Editing a minibinder against a Vibrio ANR family regulator

The target is an ANR family transcriptional regulator from Vibrio.

Target sequence: MNSRKKTYLELAQKAVREERRRDWLEAANFWLGASQNAYGINLEWSKVRFDFCCIRYGIRPSTFSTHYFQEKGIRSPFTRF

Starting binder: QELVELSREDIEEGARSLIRMIAKKVKSPKKLKELRRLAKEWRRAGYPGIEDLIKLYREVLEEADQ

Computed backbone of the complex, before any changes:
Amino acid sequence: MNSRKKTYLELAQKAVREERRRDWLEAANFWLGASQNAYGINLEWSKVRFDFCCIRYGIRPSTFSTHYFQEKGIRSPFTRF
Amino acid sequence: QELVELSREDIEEGARSLIRMIAKKVKSPKKLKELRRLAKEWRRAGYPGIEDLIKLYREVLEEADQ
């Protein structure tokens, strides 16, 4: 298993864990990170889960970085700008 | 601890949520019929067809973006 696949799985597992805790913002954060380490079906899956978590949190996916910064006081390490 | 792949249970729960997300946004009778077909296949056979569900979701999102 290559390093990117291992990183994807770690981040996706963290995302699922945060979903179970109903921490939708952090779950979305980890799905975003997973997407940056994925391609093919894993990439599409992580994008779908990111959308789901944003909807559950009550934000549009396009505004995720703004809301993450507002909540945590820091930029998500996975947002790119 | 052993590296664990995403479980079938997590994928199945995710697929059920995806079907609901599509259902809430779909307006076209044609796409609603497609959703019902895919949901039936999903229940019968599990996650075969997840790519088709994802494609339908993207199409429904694009309609909403117009």
């Amino acid at each position: 298993m290559n390093s990117r696949k291992k990183t994807y799985l770690e981040l996706a597992q963290k995302a699922v864990r945060e979903e179970r805790r109903r921490d939708w913002l952090e779950a979305a954060n980890f799905w975003l990170g997973a997407s940056q380490n994925a391609y093919g079906i894993n990439l599409e899956w992580s994008k779908v889960r990111f959308d789901f978590c944003c909807i559950r949190y009550g934000i549009r996916p396009s505004t995720f970085s703004t809301h993450y910064f507002q909540e945590k006081g820091i930029r998500s390490p996975f947002t790119r700008f | 601890q052993e590296l664990v792949e995403l479980s079938r249970e997590d994928i199945e729960e995710g697929a059920r949520s995806l079907i609901r997300m599509i259902a809430k946004k779909v307006k076209s009778p044609k796409k609603l019929k497609e959703l019902r077909r895919l949901a039936k296949e999903w229940r019968r056979a599990g996650y075969p067809g997840i790519e088709d569900l994802i494609k339908l979701y993207r199409e429904v999102l694009e309609e909403a973006d117009q």

All structures and binding changes described here are computational predictions, not experimental observations.

What happens with E5L and I54Q, when the binder's loop residue E5 rests on target L9, and its I54, in helix 3, on target E44 and V48? Predicted affinity is much lower, and the starting design remains the current lead. No reliable pose emerges. A polar glutamine may suit target V48 poorly, though either edit could be responsible.

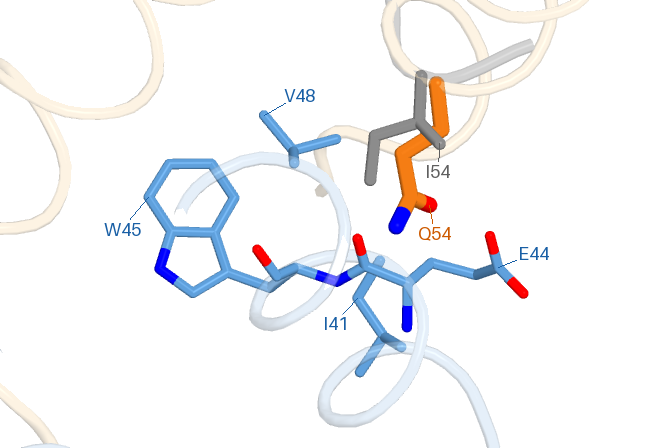
I54Q near target I41, E44, W45 and V48, with the old side chain gray, the new one orange and target residues blue. Each close-up shows one of several predicted models, with close polar atoms joined by dashes; the description keeps to bonds found in a majority of the models.

What about L32R in helix 2 and E62K in helix 3, where neither original residue steadily touches the target? This variant comes out far ahead in the prediction and becomes the current lead. The new residues make no steady contact either. Elsewhere, binder V4, E5 and E13 gain contacts with target I41, K5 and R20, respectively, while binder M21 leaves target D51. The benefit seems indirect, and its cause is unclear.

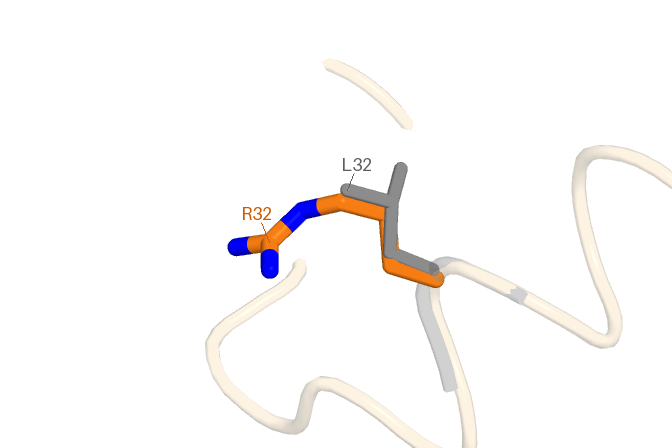
L32R, with no target residue near enough to draw.

How do E5K, L6V and Y57F fare together? In the binder's loop, E5 now engages target K5 and N42, and L6 meets target A12. In helix 3, Y57 lies against target V48 and hydrogen-bonds to target D51. The variant scores below the current lead. The lysine moves to target L9, the valine makes only glancing contact, and the phenylalanine meets target V48 and F52 without the hydrogen bond. Each loss may contribute.

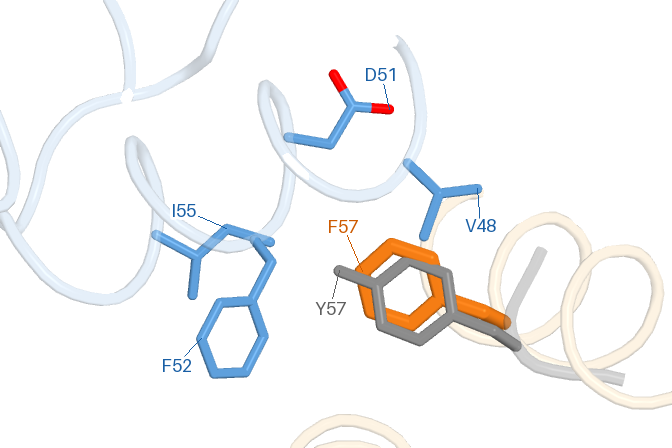
Y57F beside target V48, D51, F52 and I55.

What follows from E2D, E51L and R58E? Binder E2, in the loop, and E51, in helix 3, both touch target I41, while R58, further along that helix, forms a salt bridge with target E44. The calculation strongly disfavors the combination. The aspartate switches to target K5, and the leucine stays on target I41. Binder E58 now faces the negative target E44, probably turning attraction into repulsion.

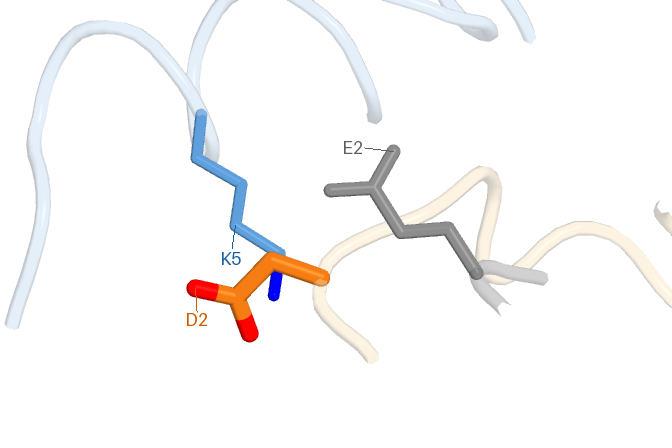
E2D beside target K5.

How does helix 3 respond to I50V, I54Y and Y57F? The original residues cover target I41, E44, W45, V48 and D51. The edits are predicted to impair binding severely, and the binder cannot be placed with confidence. Tyrosine may be too bulky at position 54, although its effect is not isolated.

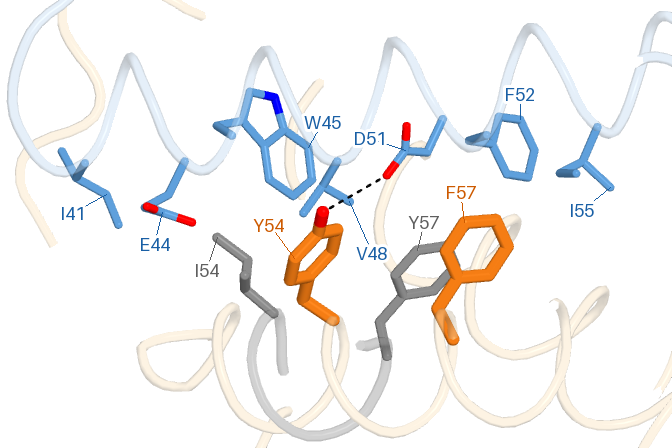
I54Y and Y57F among target E44, W45, V48, D51 and F52.

What should we expect from S7P in the loop, W42F in helix 2 and D65E in helix 3, all at positions without steady target contact? Predicted affinity is higher, and all three edits pass into the current lead. Only the proline reaches the target, brushing Q13. Binder E5 gains a hydrogen bond to target N42, and binder L6 reaches target W31. Proline restricts the backbone, so it may hold the loop in a useful shape.

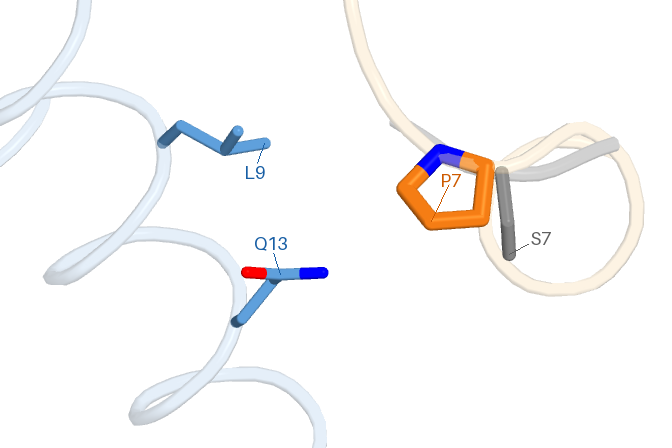
S7P near target L9 and Q13.

What does removing charge through E2N and E9Q do? Binder E2 touches target I41 and hydrogen-bonds to its backbone, while E9, in helix 1, grazes target R20. The prediction is essentially unchanged, so the current lead stays. The asparagine only brushes target I41, and the glutamine still grazes target R20. Neither charge appears essential.

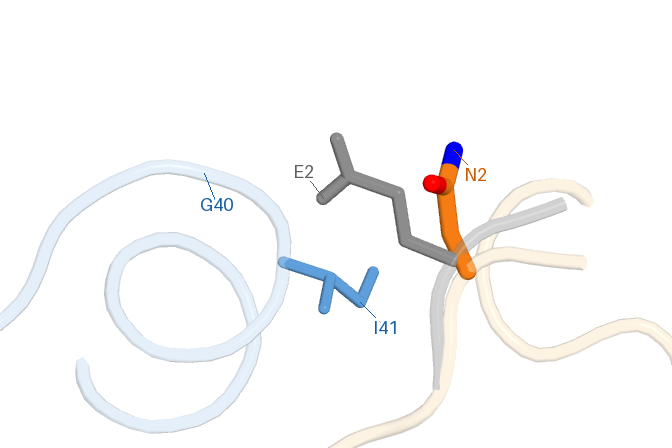
E2N beside target G40 and I41.

And if E2Y and R58Y put tyrosines in place of the binder's partners for target I41 and E44? The variant scores far below the current lead. Binder Y2 hardly reaches target I41, and binder Y58 rests on target V48, leaving no salt bridge. Binder L18 also loses target W45 and F52. Both replacements of R58 so far accompany large setbacks, suggesting that its charge pairing matters.

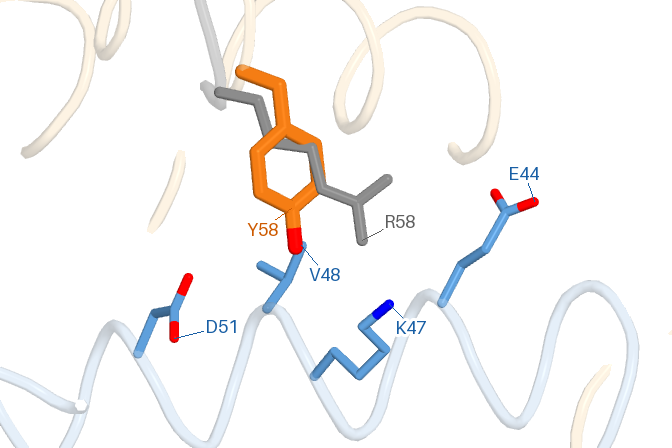
R58Y near target E44, K47, V48 and D51.

Where do E5W, L18A and Y57E take the design? Binder E5 pairs with target K5 and N42, Y57 bonds to target D51, and L18, in helix 1, spans target W45, V48 and F52. Predicted affinity is far lower. The tryptophan spreads over target K5, Y8, A38, Y39 and N42, and the glutamate bridges to target R49, but the alanine merely skims target F52. The new contacts probably cannot repay the lost hydrophobic packing and polar pairings.

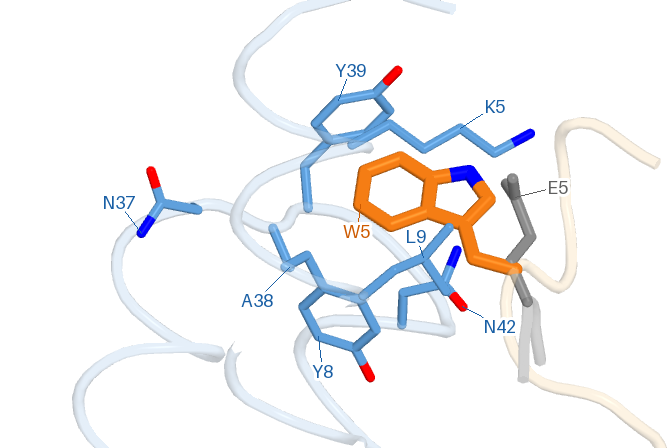
E5W among target K5, Y8, A38, Y39 and N42.

What is the effect of P7S with S17A? Binder P7 lightly touches target Q13, while S17, in helix 1, hydrogen-bonds to target R49 and lies against target F52. The pair comes out behind in the prediction. Alanine keeps the packing but has no hydroxyl for the bond, and the restored serine makes no steady contact. The loop contacts that arrived with proline also vanish, which supports a role for it in shaping the loop.

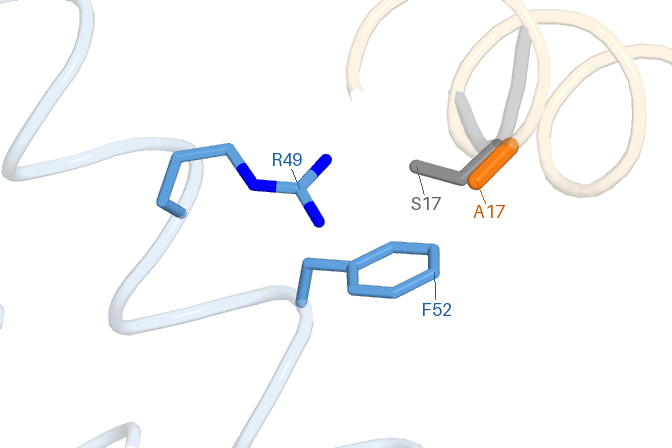
S17A beside target R49 and F52.

How does the interface take the aromatic edits S17F, E51Y and I54W? Binder S17 meets target R49 and F52, E51 now just grazes target I41, and I54 sits against target E44, W45 and V48. The calculation heavily disfavors this variant and finds no dependable pose. Crowding at positions 17 and 54 is a plausible cause.

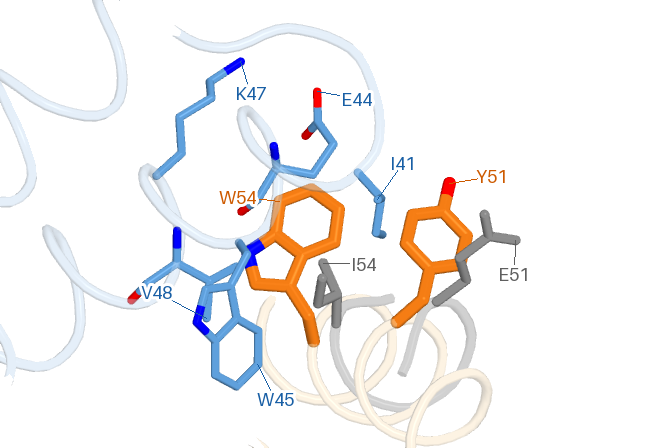
I54W and E51Y near target I41, E44, W45, K47 and V48.

What of E5Q and Y57H, which alter the binder's links to target K5, N42 and D51? They are predicted to impair binding. The glutamine retains only the backbone hydrogen bond to target N42, and the histidine touches target V48 without bonding to target D51. Polarity alone may be insufficient where a negative charge or tyrosine's reach served before.

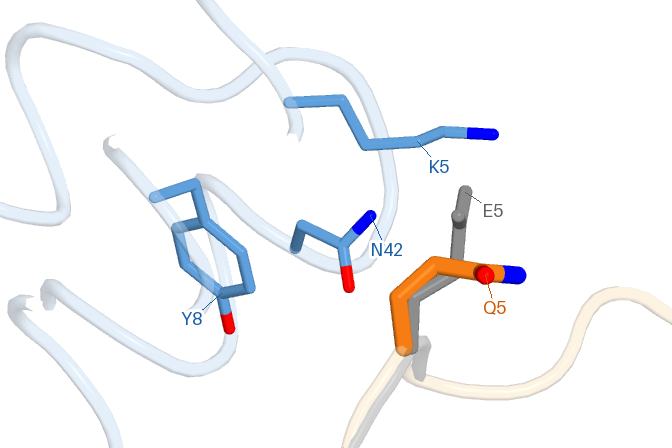
E5Q beside target K5, Y8 and N42.

Which way do E5H, I11Y and E51L move the prediction? Binder E5 holds target K5 and N42, whereas I11, in helix 1, and E51 only skim target W45 and I41, respectively. The variant scores below the current lead. The leucine settles against target I41, but the tyrosine still only skims target W45, and the histidine makes faint contacts without a salt bridge. Losing the glutamate's interactions at position 5 likely outweighs the added packing.

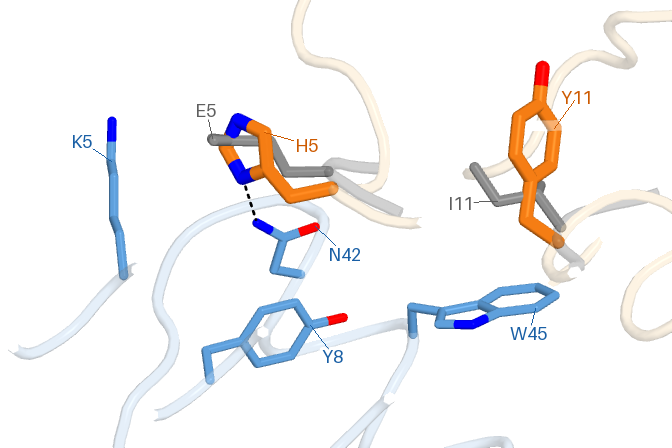
E5H and I11Y near target K5, Y8, N42 and W45.

What comes of L3E, E5K and I50P? In the binder's loop, L3 brushes target I41 and N42 and E5 pairs with target K5, while I50, in helix 3, covers target I41 and W45. The variant falls far behind in the prediction. The pose shifts, the glutamate finds no steady partner, and the lysine scarcely reaches target L9. Proline keeps isoleucine's partners but may strain the helix, and target K5 may repel the new lysine.

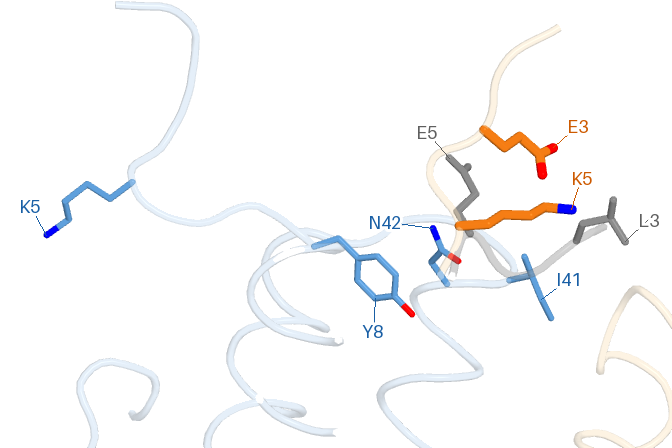
E5K and L3E near target K5, Y8, I41 and N42.

What if side chains shrink through L6V and I54G? Binder L6 touches target A12 and W31, and I54 touches target E44, W45 and V48. Predicted affinity is much lower, with no trustworthy pose to inspect. Both edits remove hydrophobic surface, and glycine may also loosen helix 3.

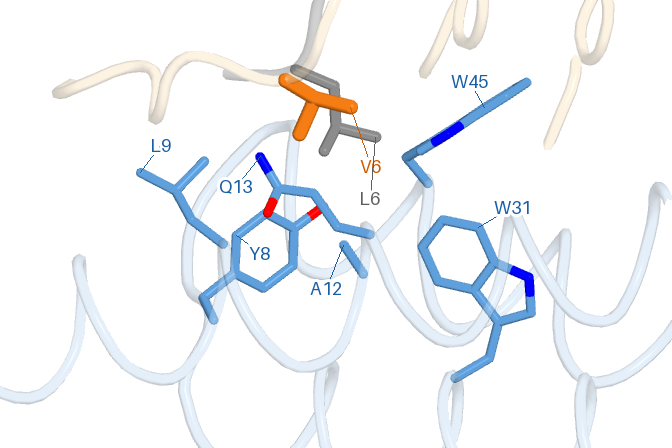
L6V among target Y8, L9, A12, W31 and W45.

How do I11E, S17Y and E51L play out? Binder I11 and E51 lightly touch target W45 and I41, and S17 meets target R49 and F52. The calculation strongly disfavors the variant. The binder adopts a different pose, with its glutamate bridging to target R49, its tyrosine on target R56 and its leucine on target V48. The large ring or the new charge may displace the original arrangement.

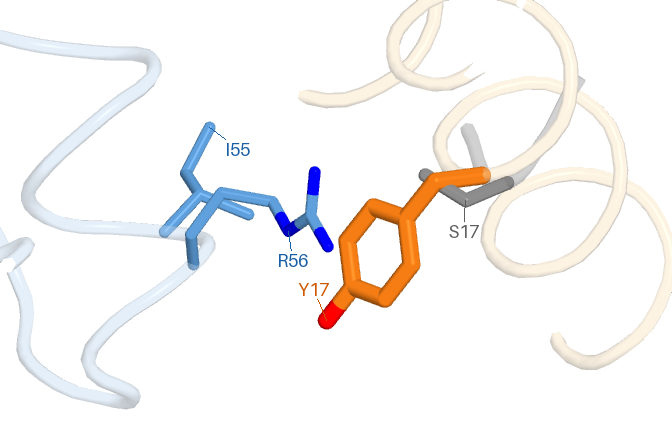
S17Y near target I55 and R56.

The best design overall carries S7P, L32R, W42F, E62K and D65E. It scores far above the start, and its interface is confidently predicted.

Final binder: QELVELPREDIEEGARSLIRMIAKKVKSPKKRKELRRLAKEFRRAGYPGIEDLIKLYREVLKEAEQ

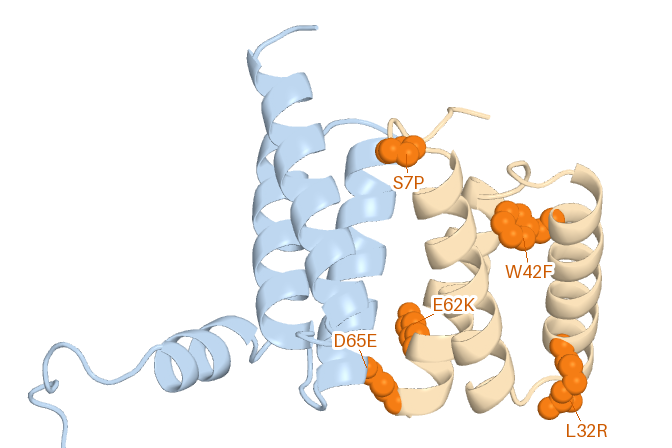
The final complex, with the target pale blue, the binder pale orange and the side chains changed from the start as orange spheres.

What, then, does this target want from a binder? The predictions favor hydrophobic cover over target I41, W45, V48, F52 and I55, supplied by binder V4, L18, M21, I50, I54 and L61, with binder L6 against target A12 and W31. They also favor matched polar partners: binder E5 with target K5 and N42, binder D10 and E13 with target R20, and binder R58 with target E44. A small hydroxyl side chain at binder position 17 suits target R49, and tyrosine at 57 reaches target D51. Proline at binder position 7 and positive residues at 32 and 62 accompany the gains, apparently indirectly.

Because edits always come in groups, lessons about single positions remain inferences. Within that limit, the predictions argue against making binder I54 polar, aromatic or tiny, shortening L6 or L18, putting a ring at 17, replacing Y57, or giving up the charges of E5 and R58.